The starting design was a helical minibinder of 94 residues, modelled against a phage transcriptional regulator of the ArpU family from Lactobacillus. Every structure and outcome described here was computed, and none was measured.

Target sequence: MSDKTVMDAKTFFKTYFDRLIRISGYSFADLMPTNINNLQLRDNGYSNEIKQAERVIHCVAKAINDSKSEPRKPYKAILTGVYLKNELNWEVRNEIGYSNTRYYVLKKQALEEFAERFNYYAVQEGISSLIELS

Starting design: MEEEYRILLKFLKDFSYEEAYRRISAGYDIAFPEVEFEKDIVDAAVSIVKDGIENGGEIDFAASKKLYDLTDEELEKIKKLLRKVYENREKSLQ

A model of the two together, with the target as the first chain:
């Protein structure tokens, strides 16, 4: 049974991410770039569902870690603030110093880059047949 | 209706983002009884209000739908939420 799920990154974070975190046994903090080297597959004896959730979560963590972190493209700060630290958009916006409109343009760009990087890691983790982000 | 939104924007004109978020959050349970709190809906509603204040006291829902990447259902939730905040704007919700 091989039903590939295709969705945009915003929908993924809103609808699926929390459940996958719970299934995988990770916390949101485990996915922070500062913790990227601590991510290890823990699949000895685990069900296929848990192993797949772990691989998806690793792709999320790697994609966020690879996101641009430049003054004009602060995508990593946006993604970590909103989706890992669960901060409000205006809090993240204030931290990175942008107008509301410019912030949302940058957030959309951050999500687009995230989706591309996620799909790259999904091939490497062997889960590209399960999920594709746009 | 447009006049209600104009009045709401005047009422919220001097609120900070945090103050507006708290006020609109208080309206959420009134607008959507027995529905789980949706942080993203309130966050978008605050952004739409702040945009409207900066845009001469007028909300452009079509532009907001595009900017915040909202579905039709999300936009209708936000409209209902803002109407309830308007209706309860002079009550202290404590």
């Amino acid at each position: 049974m091989s039903d590939k799920t295709v969705m945009d990154a915003k929908t993924f974070f809103k609808t699926y991410f929390d459940r996958l975190i719970r299934i995988s046994g990770y916390s949101f903090a485990d996915l922070m770039p500062t913790n990227i080297n601590n991510l290890q597959l823990r699949d000895n004896g685990y069900s296929n569902e848990i192993k797949q959730a772990e691989r998806v979560i690793h792709c999320v963590a790697k994609a966020i870690n690879d996101s641009k972190s430049e003054p004009r493209k602060p995508y990593k700060a946006i993604l970590t603030g909103v989706y890992l630290k669960n901060e409000l958009n205006w809090e993240v916006r204030n931290e990175i110093g942008y107008s509301n409109t410019r912030y949302y343009v940058l957030k959309k760009q951050a999500l687009e880059e995230f989706a591309e990087r996620f799909n790259y890691y999904a091939v490497q983790e062997g889960i590209s047949s399960l999920i594709e982000l746009s | 209706m447009e006049e209600e939104y104009r009045i709401l924007l005047k009422f919220l004109k001097d609120f900070s983002y945090e103050e507006a978020y708290r006020r609109i959050s208080a309206g959420y349970d009134i607008a959507f009884p027995e529905v789980e709190f949706e942080k993203d809906i309130v966050d978008a509603a605050v952004s739409i209000v702040k945009d409207g204040i900066e845009n001469g006291g007028e909300i452009d829902f079509a532009a907001s739908k595009k900017l915040y990447d909202l579905t039709d259902e999300e936009l209708e939730k936000i409209k209902k939420l803002l109407r309830k905040v308007y209706e309860n704007r002079e009550k202290s919700l404590q």

Binder helix 2 rested Y17, E18 and Y21 against the target's L88, W90 and R93. Along helix 3, K39, D43, S47 and D51 hydrogen-bonded to the target's N86, N89, Y104 and N100, respectively. L67 and Y68 of helix 4 packed against target Y104, while D69 in the following loop and E74 in helix 5 reached the target's K10 and K14.

## Position 38

E38P was predicted to be deleterious. E38, in a binder loop, had no lasting contact with the target, yet the mutant could not be placed reliably. Proline may have restricted the backbone leading into helix 3, but the contacts offered no explanation.

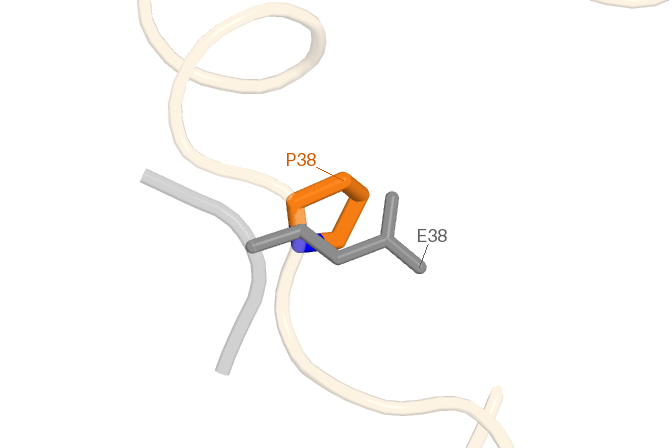
E38P, with no target residue near enough to draw; close-ups show old side chains in gray, new ones in orange and target residues in blue. Dashes in these pictures mark polar contacts in a single prediction; a bond that most other predictions lack is treated as absent in the text.

## Positions 40, 51 and 69

Predicted affinity fell with D40S+D51N+D69V. D40 had grazed target K14, D51 had hydrogen-bonded to target N100, and the backbone of D69 had bonded to target K10. The mutant shed an acid lying near the target's D8, but had no dependable binding mode. Removing three negative charges may have suited this lysine-bearing surface poorly.

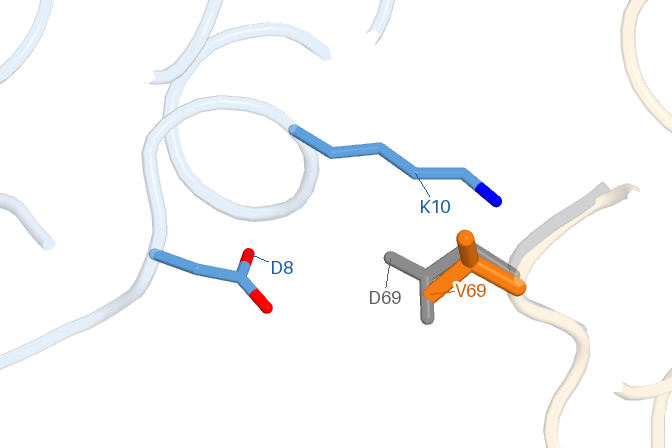
D69V laid onto the earlier design's pose, with target D8 and K10.

## Position 68

Y68L was predicted to be beneficial and became the current lead. Leucine kept the packing on target Y104 and the backbone bond to target K10, giving up tyrosine's hydrogen bond to target N100. Binder D43 and S47 gained packing on the target's L88 and Y104, although Y17 and D51 lost their original hydrogen bonds. The smaller side chain perhaps let helix 3 settle differently.

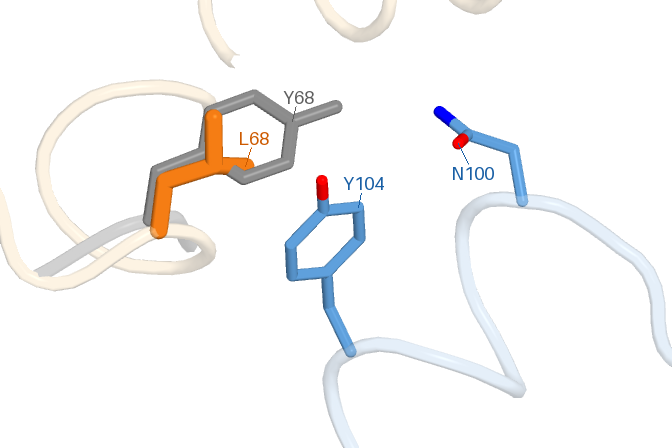
Y68L with target N100 and Y104.

## Position 69

With D69F, predicted affinity fell sharply. The aspartate had sat near target D8 and bonded to target K10 through its backbone; with phenylalanine, no convincing complex emerged. A bulky ring probably suited these charged surroundings poorly, even though it removed a possible repulsion.

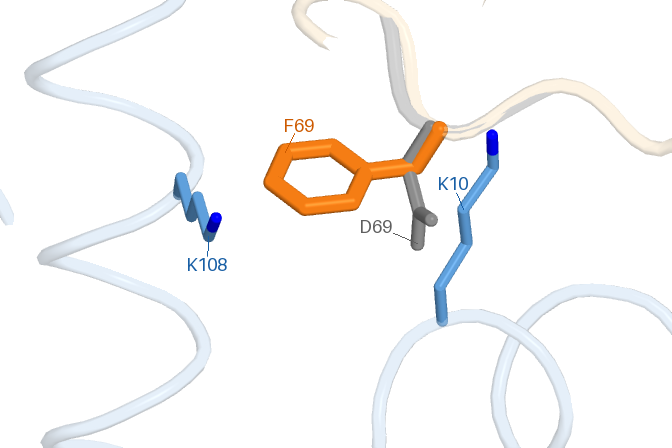
D69F superimposed on the earlier design's pose, with target K10 and K108.

## Position 67

L67K was predicted to be strongly deleterious. In the current lead, this helix 4 leucine packed against the target's T101 and Y104, whereas the mutant's position was uncertain. Placing a charge against these uncharged side chains probably cost both snug packing and favorable hydration.

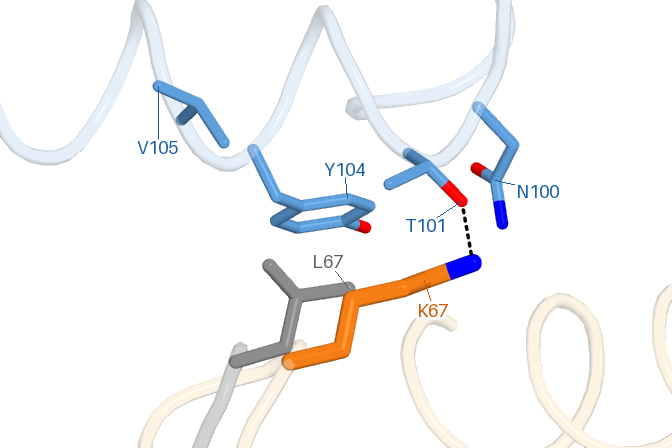
L67K with target N100, T101, Y104 and V105.

## Positions 21, 67 and 68

Y21L+L67P+L68I brought a large fall in predicted affinity. Y21 had covered target L88, and both leucines had packed on target Y104. No trustworthy arrangement remained. Proline could have distorted helix 4, but its effect was inseparable from those of the other replacements.

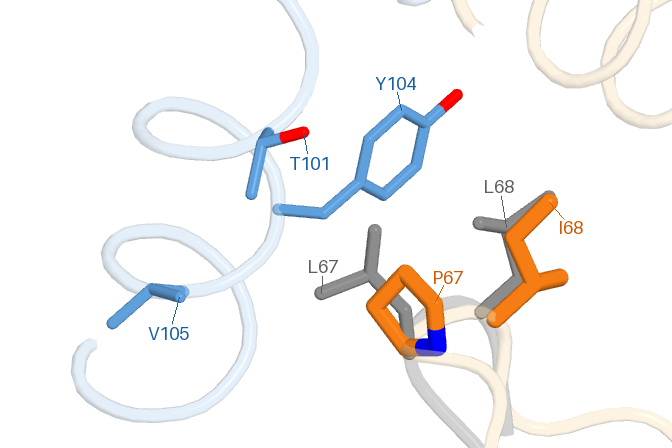
L67P+L68I laid onto the earlier design's pose, with target T101, Y104 and V105.

## Position 51

D51I raised predicted affinity and was carried forward. The helix 3 aspartate, by then hydrogen-bonded to target T101, gave way to an isoleucine that packed on target N100. Binder Y17 and E54 gained hydrogen bonds to that asparagine as S47 lost its own, and E74 added a salt bridge to target K10. Nonpolar cover, with neighbors supplying the hydrogen bonds, apparently suited this polar target residue.

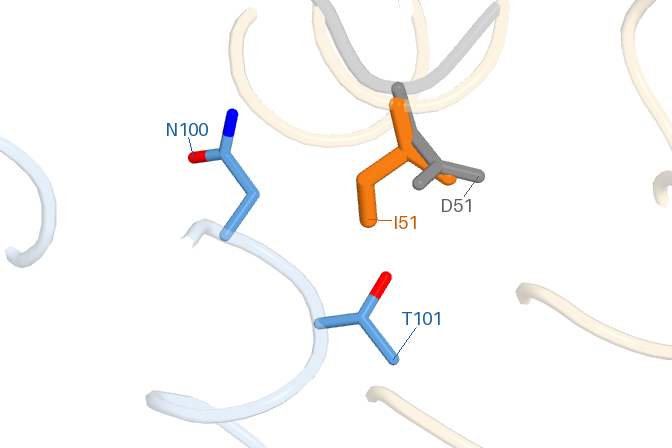
D51I with target N100 and T101.

## Position 74

For E74I, the predicted effect was severely deleterious. The glutamate in helix 5 had formed salt bridges with the target's K10 and K14, which isoleucine cannot do. The mutant lacked a well-defined placement, suggesting that this charge pairing helped anchor the binder.

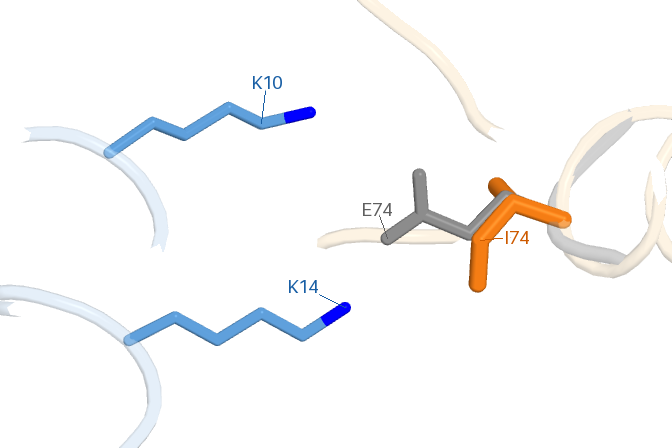
E74I overlaid on the earlier design's pose, with target K10 and K14.

## Position 17

Predicted affinity rose with Y17D, which became the current lead. The helix 2 tyrosine had packed on the target's W90 and R93 and bonded to its N100. Aspartate still touched W90, but formed a salt bridge with R93 and a hydrogen bond to target N94. Binder Y21 also gained packing on target W90, and K50 on target N100. An opposite charge seemed a better partner for the arginine than a ring.

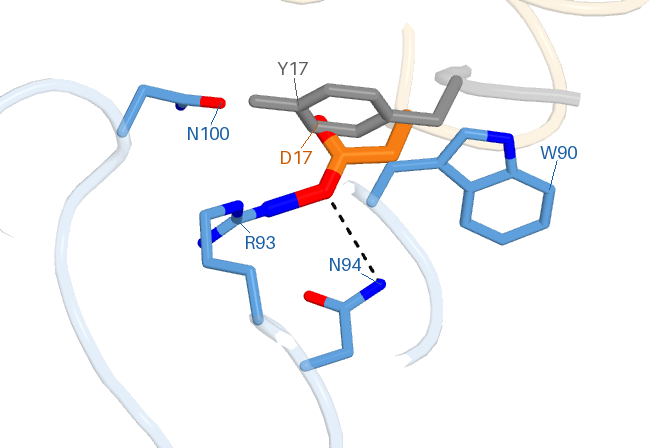
Y17D with target W90, R93, N94 and N100.

## Positions 17, 47 and 55

D17G+S47A+N55D was predicted to be highly deleterious. Glycine lost the bonds to the target's R93 and N94 and scarcely reached its W90. Alanine still packed on target Y104 but could not hydrogen-bond to it, while position 55 only brushed target T101, as before. The lost salt bridge was a plausible cause, though not an isolated one.

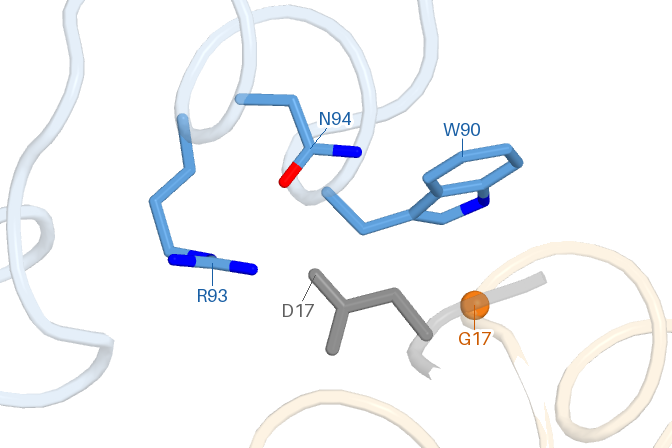
D17G with target W90, R93 and N94.

## Position 64

S64L lowered predicted affinity greatly. The serine in helix 4 had no persistent target contact, so the mutant's unresolved binding mode could not be traced to a lost interaction. Leucine may have crowded the binder's own structure.

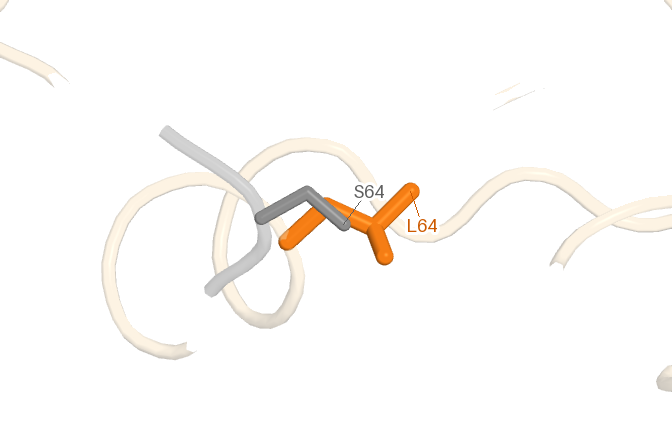
S64L, with no target residue close enough to be drawn.

## Positions 17, 21 and 54

After D17R+Y21F+E54K, predicted affinity dropped steeply. D17 had paired with target R93, Y21 had covered the target's L88 and W90, and E54 had hydrogen-bonded to its N100 and T101. No credible complex was obtained. Arginine would be expected to repel R93, and lysine cannot accept hydrogen bonds as glutamate does, so either charge reversal could have contributed.

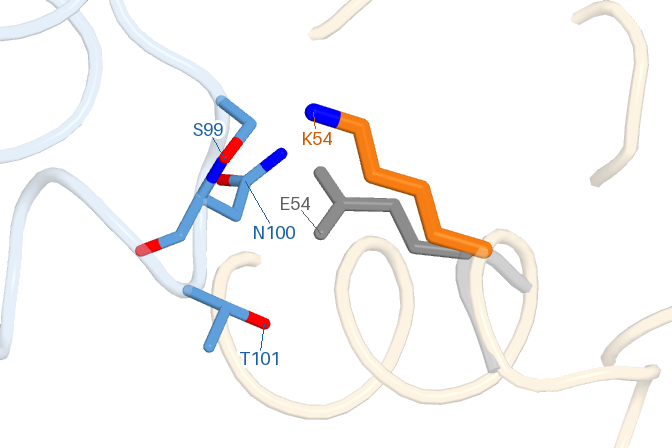
E54K laid onto the earlier design's pose, with target S99, N100 and T101.

## Position 35

V35E was predicted to be neutral and was not kept. Neither valine nor glutamate in this binder loop engaged the target steadily, which probably explained why the new charge was tolerated.

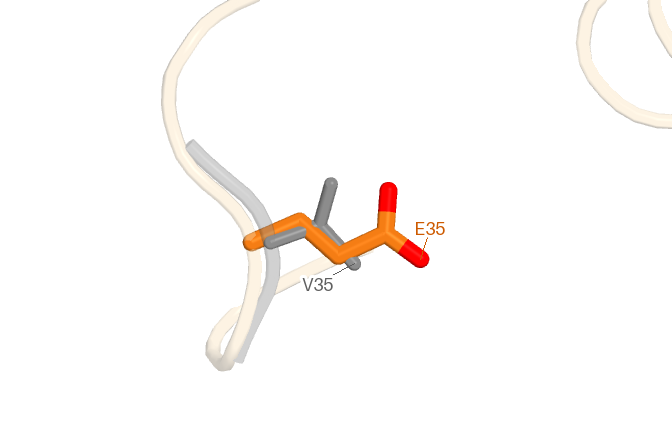
V35E, with no target residue within drawing range.

## Positions 50, 54 and 67

K50L+E54K+L67E proved strongly deleterious in the prediction, and its orientation on the target was unclear. K50 had packed on target N100, E54 had bonded to the target's N100 and T101, and L67 had covered its T101 and Y104. The result was consistent with L67K in disfavoring a charge at 67, although the other replacements could also have been responsible.

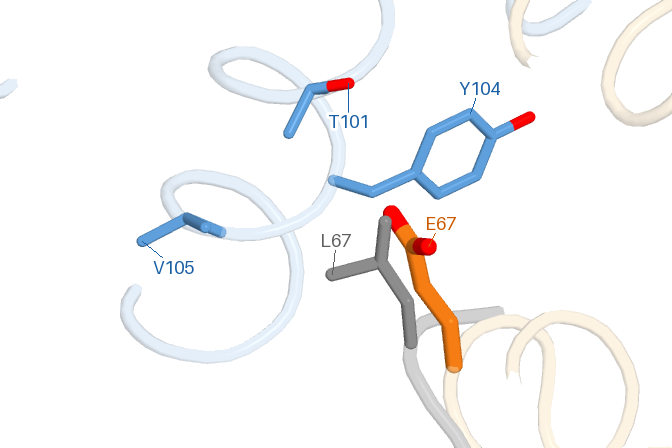
L67E with target T101, Y104 and V105.

## Positions 68, 69 and 74

With L68F+D69N+E74Q came a marked fall in predicted affinity and no reliable model of the complex. L68 had packed on target Y104, while D69 and E74 had engaged the target's K10 and K14. Amides resemble these acids in shape but cannot form salt bridges, suggesting that charge mattered, though the larger ring at 68 may also have interfered.

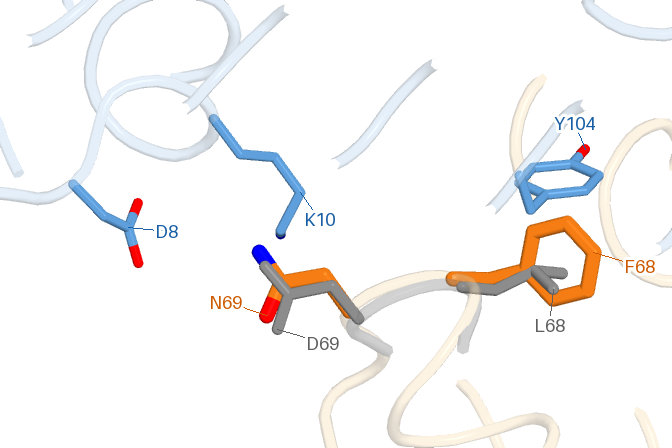
L68F+D69N overlaid on the earlier design's pose, with target D8, K10 and Y104.

## Positions 47, 50 and 92

S47G+K50M+S92L was predicted to be beneficial, and all three replacements entered the current lead. Glycine gave up serine's hydrogen bond to target Y104 and touched it only lightly. Methionine packed on target N100 as lysine had, without the charge, and position 92 stayed out of the interface. Binder E54, N55 and L67 gained contacts with the target's S99, T101 and V105, respectively, while D17 lost its bond to target N94. The fit seemed to have shifted, but no single replacement could be credited.

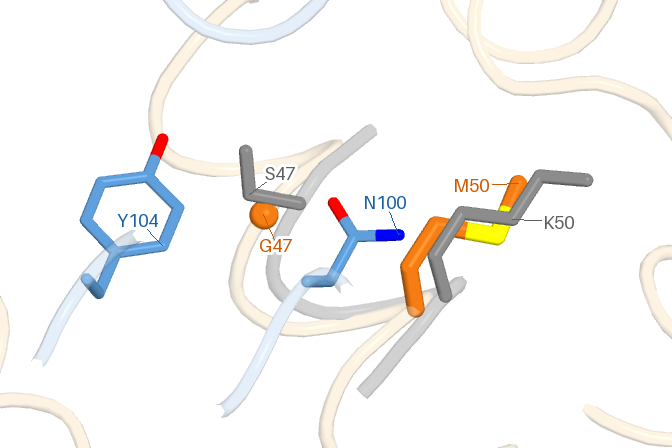
S47G+K50M with target N100 and Y104.

## Position 47

G47Y caused a steep fall in predicted affinity. Glycine had lain just against the target's N100 and Y104, and with tyrosine the binder found no clear seat. Helix 3 probably passed too close to the target here to accommodate a ring.

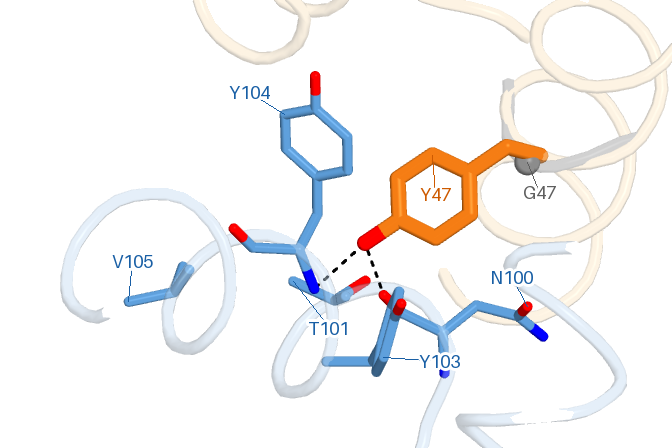
G47Y with target N100, T101, Y103, Y104 and V105.

## Position 51 revisited

I51D, a return to the original residue, was predicted to be deleterious. Aspartate regained the hydrogen bond to target T101 at the expense of packing on target N100. Despite some gains elsewhere, binder E54 lost a bond to target N100 and D69 lost a salt bridge it had acquired with target K108. Isoleucine was thus preferred in two different backgrounds.

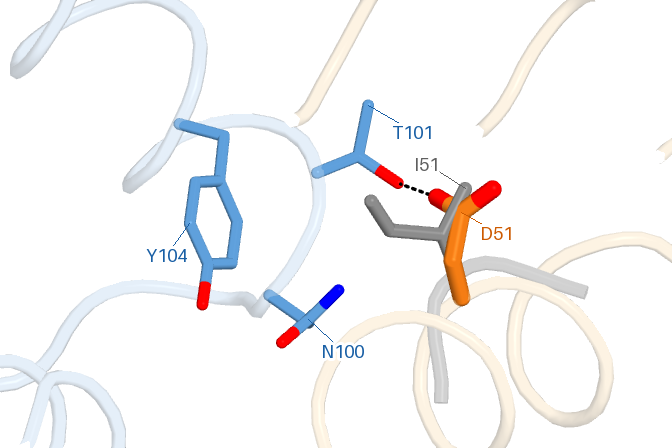
I51D with target N100, T101 and Y104.

## Position 66

K66E left predicted affinity essentially unchanged and was not adopted. Both residues bonded to target K108 through the backbone of helix 4, which probably explained the tolerance of a reversed charge. A new bond from binder D43 to the backbone of target W90 brought no evident advantage.

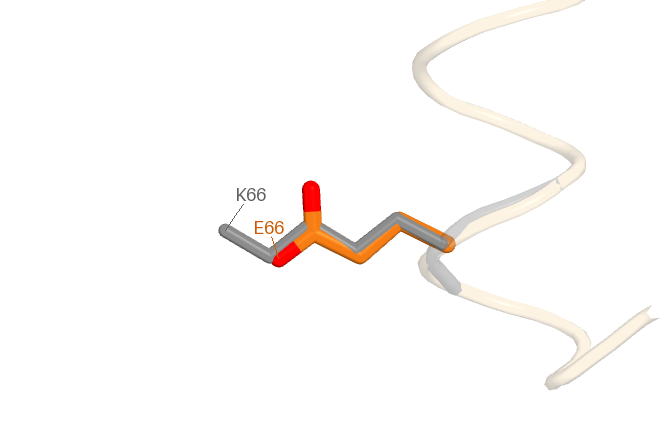
K66E, with no target residue near enough to be shown.

## The resulting design

The best design carried Y17D+S47G+K50M+D51I+Y68L+S92L. Its predicted affinity was far above that of the start, and its interface was modelled with confidence.

Final sequence: MEEEYRILLKFLKDFSDEEAYRRISAGYDIAFPEVEFEKDIVDAAVGIVMIGIENGGEIDFAASKKLLDLTDEELEKIKKLLRKVYENREKLLQ

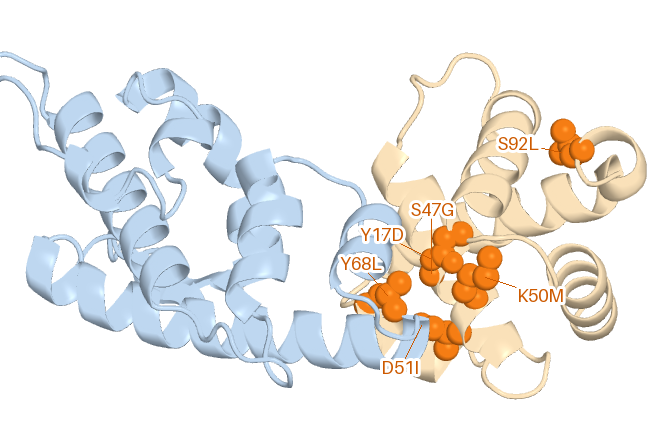
The whole final complex, with the target in pale blue, the binder in pale orange and side chains that differ from the start as orange spheres.

The predictions favored nonpolar packing flanked by acidic residues. At the center, binder leucines at 67 and 68 covered target Y104, isoleucine at 51 packed on target N100 alongside M50, and position 47 was best kept small. Binder E54 supplied hydrogen bonds to the target's N100 and T101, although it was never tested alone.

On one flank, the models preferred aspartate at 17 opposite target R93, with E18, Y21, K39 and D43 lining the target's L88 to W90. On the other, they favored glutamate at 74 and aspartate at 69, facing the target's K10, K14 and K108. They disfavored hydrophobic replacements for those two acids, a charge at 67 and bulk at 47. Lack of target contact did not guarantee tolerance: glutamate was accepted at 35, but proline at 38 and leucine at 64 both lowered predicted affinity.